# Reshaping a nanobody against a bacterial nucleotidyl transferase domain

Our target was a bacterial protein containing a polymerase nucleotidyl transferase domain. The site of interest combined residues from strands, short helical stretches and loops, mixing hydrophobic side chains with charged ones.

Here is the target sequence, which may be one domain of the protein: MTDRLTIDREALAAFCRSNGIRKLSLFGSALRDDFGPESDVDVLVEFEEGVRPSLLTLAGLEARLRPFFGGRRVDLGRPEDLHPALADRIMRSAERQYERA

And here is the starting nanobody: QVQLVESGGGLVQAGGSLRLSCTASGRTVSDFNMAWFRQAPGKERDRVSAIFSDGGVTWYHDSVKGRFTISRDNAKNTVYLQMNSLKPEDTAVYYCAATNSYFFYRERRYRYWGQGTQVTVSS

Numbering runs sequentially along each chain and follows no antibody scheme. Every structure, and every verdict on binding, came from computation rather than measurement.

At the outset, the binder's CDR3 loop lay across target F27 and the stretch from D75 to L86, while CDR2 met target H83, A85 and L86. Each round made substitutions in the best design so far, which we'll call the parent.

## 1. Y105F

So here's the deal with the Y105F variant: it was predicted to bind about as well as the parent, which stayed in place. In CDR3, tyrosine had rested against target H83 and P84, whereas phenylalanine, lacking the hydroxyl, only grazed D81. Binder F52 also lost target A85. Apparently those contacts could be spared in this setting.

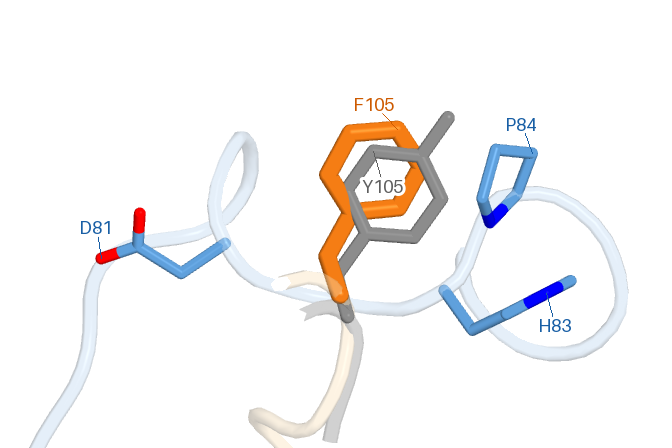
Y105F near target D81, H83 and P84, with the old side chain in gray, the new one in orange and target residues in blue. The close-ups each come from a single predicted structure, whose polar contacts are dashed; the text goes by what most predictions agree on, which may be fewer bonds.

## 2. N100R

The N100R substitution was predicted to leave the binder better able to bind the target, and it was carried forward. Both side chains at this CDR3 position merely brushed target D40. Elsewhere, binder V57 gained contact with target L86, and binder W59 with target A85. A positive charge near an aspartate may have helped, but no salt bridge appeared, so the explanation remained uncertain.

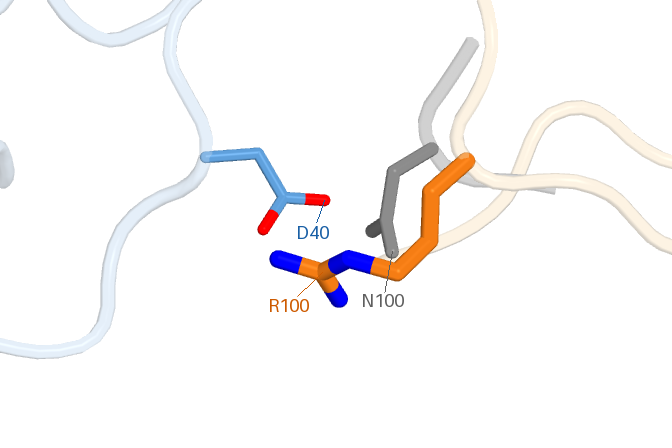
The binder's N100R substitution beside target D40.

## 3. S101R

S101R, within the binder's CDR3, strongly disfavored binding in the prediction and was dropped. Serine had made a hydrogen bond to target D75, while the arginine variant could not be placed reliably on the target. You might expect arginine to suit an aspartate, but its long side chain probably needed more room than this spot offered.

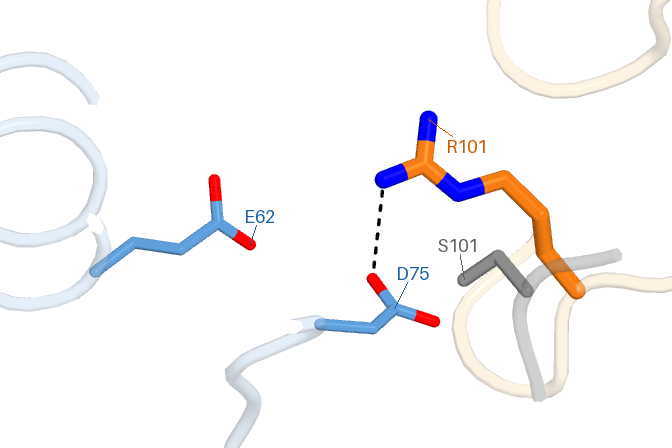
S101R shown with target E62 and D75.

## 4. F103L

The predicted affinity of the F103L variant, set against the parent, came out behind, so phenylalanine stayed. Its ring had reached from CDR3 to target F27, L44, D75, L76, G77, D81 and L82. Leucine lost L44 and L82, suggesting that it filled this hydrophobic recess less completely. Binder S101 also lost its hydrogen bond to target D75, and binder R100 came near the similarly charged target R32.

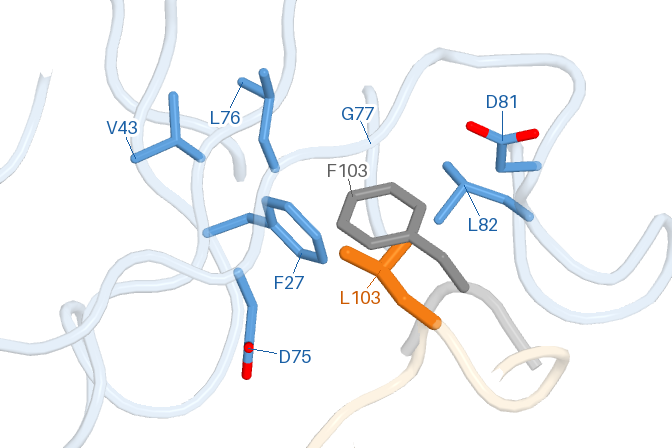
F103L among target F27, V43, D75, L76, G77, D81 and L82.

## 5. F104T

F104T yielded a binder expected to grip the target more firmly than the parent, and it became the new parent. The CDR3 phenylalanine had leaned on target H83, while threonine only skimmed D81 and H83, and binder Y102 lost contact with target D42. Those contacts don't explain the gain. Perhaps a smaller, more polar residue let the loop settle more comfortably.

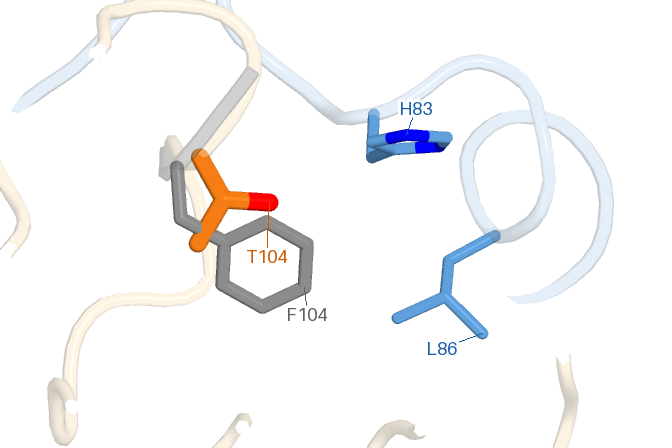
F104T alongside target H83 and L86.

## 6. W59T and Y102V

Here's the deal with W59T plus Y102V: the variant was predicted to bind far worse, and neither substitution was kept. In CDR2, W59 had covered target H83 and A85. In CDR3, Y102 had by now settled against target F27, L86 and I90. With both rings replaced by small branched side chains, no dependable binding arrangement emerged. Lost packing was a likely cause, though we can't divide the blame.

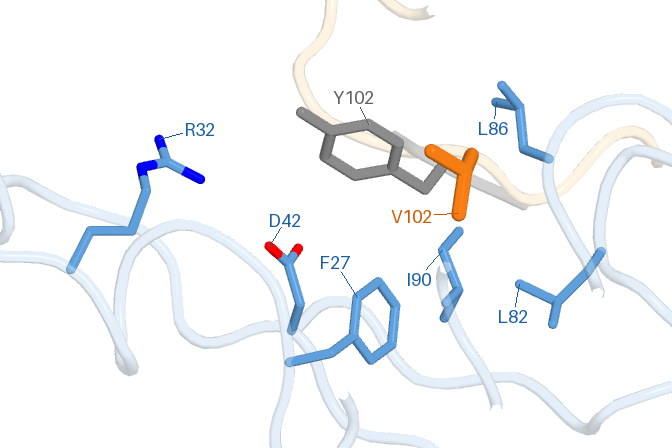
Y102V with target F27, R32, D42, L82, L86 and I90.

## 7. F103L and Y105I

Together, F103L and Y105I were predicted to leave the binder far less able to bind, so the parent stood. Within CDR3, F103 had occupied its recess, while Y105 touched target D81 and P84 and shared a backbone hydrogen bond with D81. The variant's position on the target was unresolved. F103L alone had done less harm in an earlier parent, so isoleucine may have added to the damage.

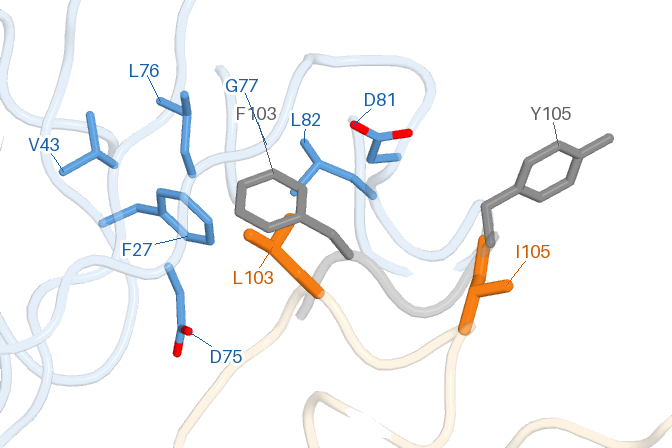
F103L and Y105I with target residues including F27, D75, L76, D81 and L82.

## 8. F52H and D54F

F52H and D54F, both within CDR2, strongly disfavored modelled binding and were discarded. Histidine kept contact with target L86 but lost H83. At binder position 54, phenylalanine lay against target R89, where aspartate had formed a salt bridge. Other contacts went too, including binder W59 with target H83 and the backbone bond between binder Y105 and target D81. Either the poorer packing or the missing charge pair could have mattered.

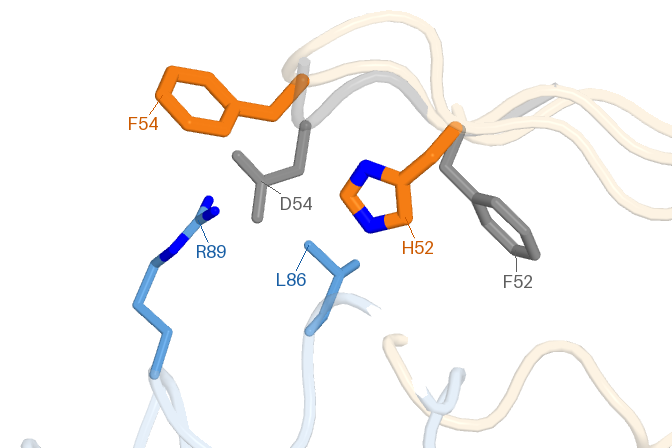
D54F and F52H near target L86 and R89, with the old binder laid onto the new pose.

## 9. F52I

Set against the parent, the computed affinity of F52I came out behind, and F52 was retained. Isoleucine still reached target H83 and L86 from CDR2, but binder V57 shifted from target L86 to A85, binder Y102 lost L86, and binder Y105 lost its backbone bond to target D81. The flat phenyl ring may therefore have helped to position its neighbors, something hydrophobicity alone wouldn't ensure.

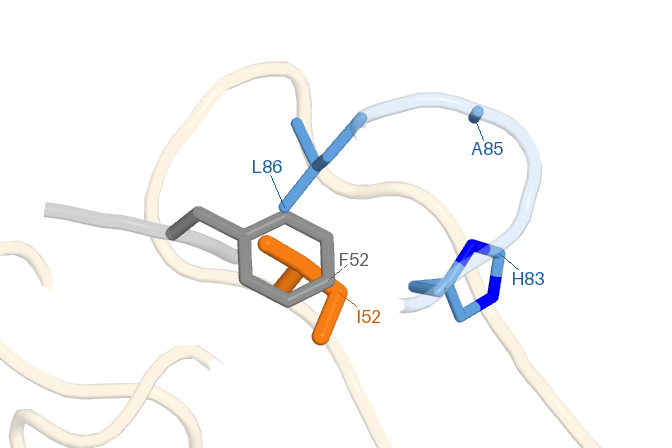
F52I beside target H83, A85 and L86.

## 10. F103Q and R109K

F103Q with R109K yielded a binder predicted to grip far less firmly, so both CDR3 substitutions were left behind. In the parent, F103 filled the recess, and R109 formed salt bridges with target E62 and D75 and a hydrogen bond to the L76 backbone. The variant gave no trustworthy complex. Polar glutamine would be a poor match for the recess, and lysine lacks arginine's spread of hydrogen bond donors, so either could have contributed.

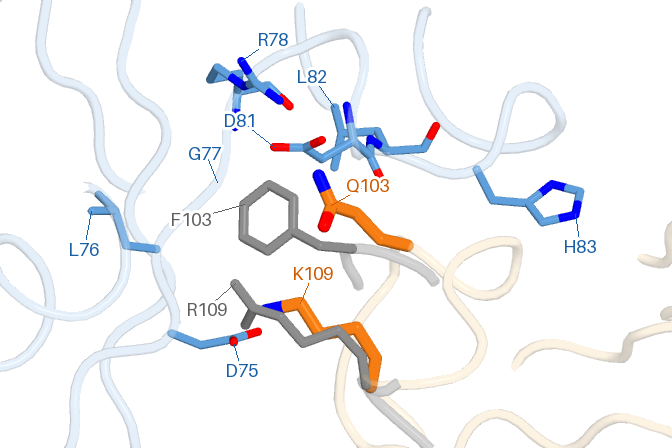
F103Q and R109K with target residues including D75, L76, D81 and L82, with the variant laid onto the earlier design's pose.

## 11. V57T and Y105H

So here's the deal with V57T plus Y105H: the variant was predicted to bind better, and both substitutions entered the parent. In CDR2, threonine preserved valine's contact with target L86 and added a hydrogen bond to R89. In CDR3, histidine kept tyrosine's contacts with target D81 and P84 and added a hydrogen bond to the E80 backbone. Each offered a polar interaction without sacrificing packing, though neither was tested alone.

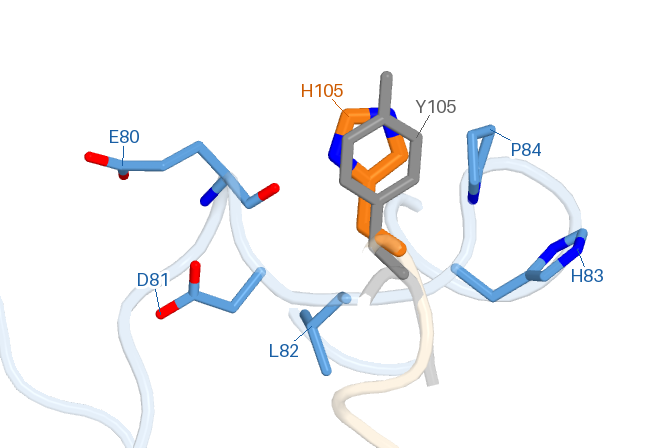
Y105H along the target stretch from E80 to P84.

## 12. Y102T

Y102T was predicted to leave the binder much less able to bind, and it was set aside. The CDR3 tyrosine had touched target F27, L86 and I90 and shared a backbone hydrogen bond with H83. Of these, threonine kept only F27, and its backbone bonded to target D75 instead. Binder R106 gained a salt bridge with target D81, but that apparently couldn't compensate for losing the ring.

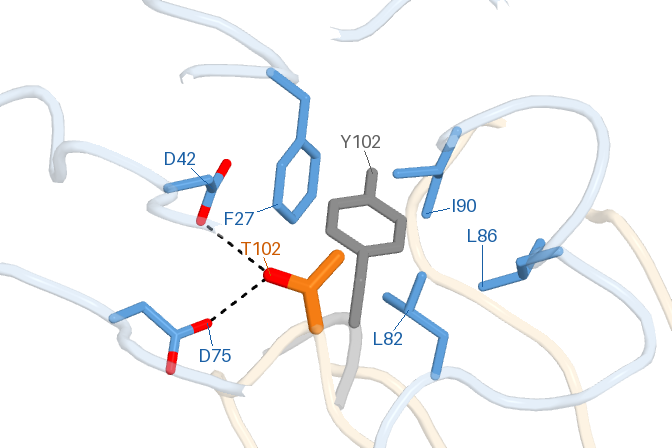
Y102T with target F27, D42, D75, L82, L86 and I90.

## 13. Y102A and R109L

Within CDR3, Y102A and R109L heavily disfavored predicted binding, and the parent was unchanged. The binder adopted a different pose, with A102 against target E62 and no longer on F27, L86 and I90. Binder L109 touched target D75 but could supply neither arginine's salt bridge there nor its hydrogen bond to the L76 backbone. Removing aromatic and charged anchors together plausibly unseated the loop.

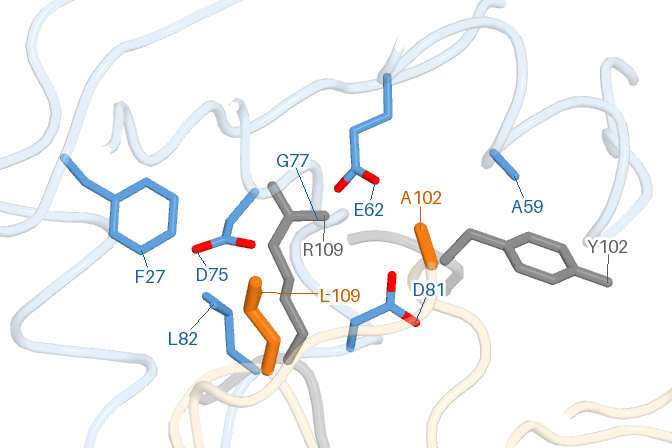
Y102A and R109L with target residues including F27, E62 and D75, with the old binder laid onto the new pose.

## 14. Y102W

The predicted affinity of Y102W came out ahead of the parent's, so tryptophan was carried forward in CDR3. It kept target F27 and L86, gave up I90, and traded the backbone bond with H83 for one to D75. Binder R106 also gained packing and a salt bridge with target D81. Notice that threonine had produced the same new polar bonds and fared far worse. The likelier advantage was a broad aromatic surface spanning F27 and L86.

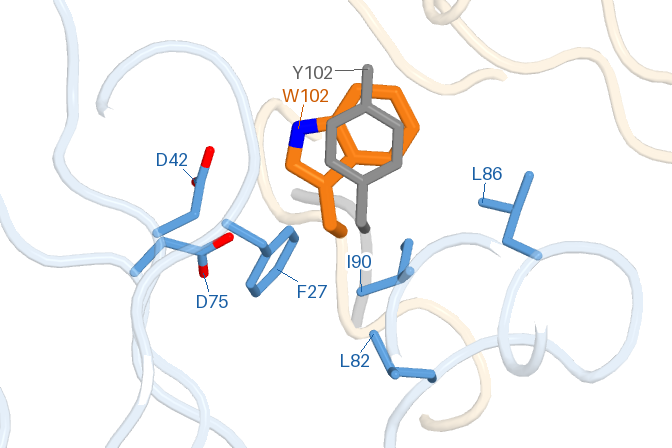
Y102W with target F27, D42, D75, L82, L86 and I90.

## 15. D54Y and R108A

D54Y with R108A yielded a binder expected to hold the target less firmly, and neither was adopted. In CDR2, tyrosine replaced the salt bridge to target R89 with glancing contacts at R32 and R89. In CDR3, alanine made no lasting contact where arginine had lain against target L55. Binder R106 also lost its packing against target D81. Both substitutions removed an interaction, so either might explain the decline.

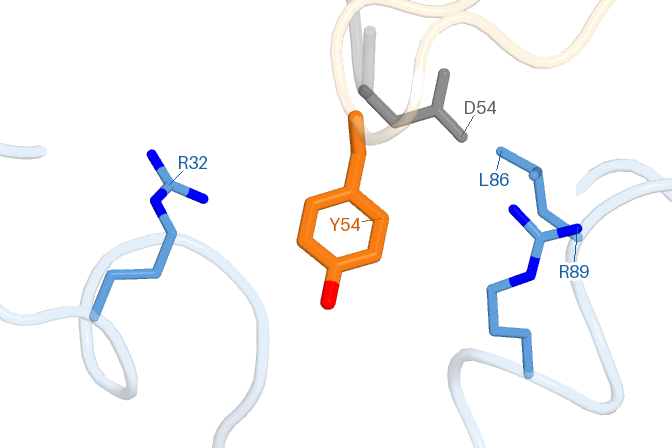
D54Y near target R32, L86 and R89.

## 16. T104D and R108F

Here's the deal with T104D plus R108F in CDR3: predicted binding was far worse, and the parent stayed. Aspartate kept threonine's backbone bond to target D81 and added contact with H83 and P84, while phenylalanine still met target L55. Despite further gains elsewhere, binder H105 lost target P84 and its backbone bond to D81. A negative charge near D81 may have disturbed the loop, but the paired substitutions left the cause open.

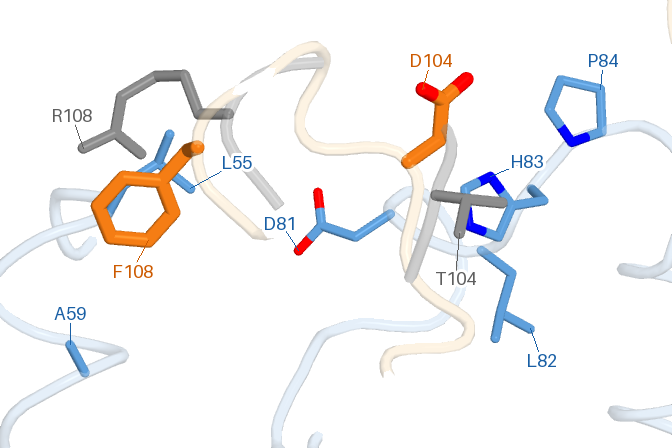
T104D and R108F with target L55, A59 and D81 through P84.

## 17. T57E

T57E, within CDR2, disfavored binding in the prediction, so threonine remained. Glutamate formed a salt bridge with target R89 but gave up threonine's contact with L86. Binder R106 also lost its packing and salt bridge with target D81, although it escaped the like charge of target R78. The new charge pair apparently wasn't worth those losses.

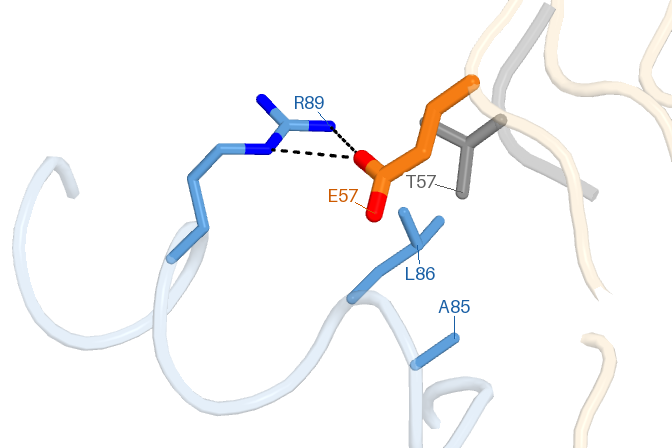
T57E beside target A85, L86 and R89.

## What this target wants from a binder

The best design came from round 14 and carried V57T, N100R, Y102W, F104T and Y105H. It was predicted to bind far better than the starting nanobody, with a confidently modelled interface.

Here is its sequence: QVQLVESGGGLVQAGGSLRLSCTASGRTVSDFNMAWFRQAPGKERDRVSAIFSDGGTTWYHDSVKGRFTISRDNAKNTVYLQMNSLKPEDTAVYYCAATRSWFTHRERRYRYWGQGTQVTVSS

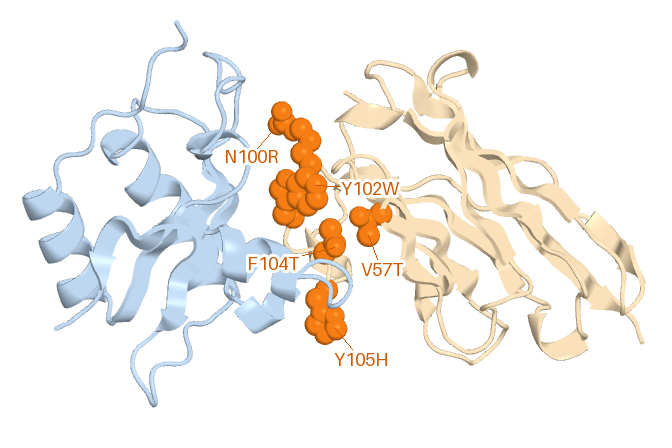
The whole final complex, with the target in pale blue, the binder in pale orange and side chains that differ from the start as orange spheres.

The predictions favored an aromatic core in CDR3, with binder W102 across target F27 and L86 and binder F103 reaching target L44 and L82. Beside that core, the binder's small S101 and charged R109 engaged target D75. Arginine was preferred to asparagine at binder position 100, and threonine to phenylalanine at 104. Binder T104, H105 and R106 held target D81, while binder R108 rested on target L55.

In CDR2, the favored arrangement placed F52 and W59 against target H83, compact T57 against target L86, and acidic D54 opposite target R89. Bear in mind that the evidence for binder D54, W59, H105, R108 and R109 came only from paired substitutions, and R106 was never varied.

As for what to avoid, the predictions argued against replacing the rings at binder positions 52, 102 and 103 with smaller side chains, putting a long arginine at 101, or trading packing at 57 for a salt bridge.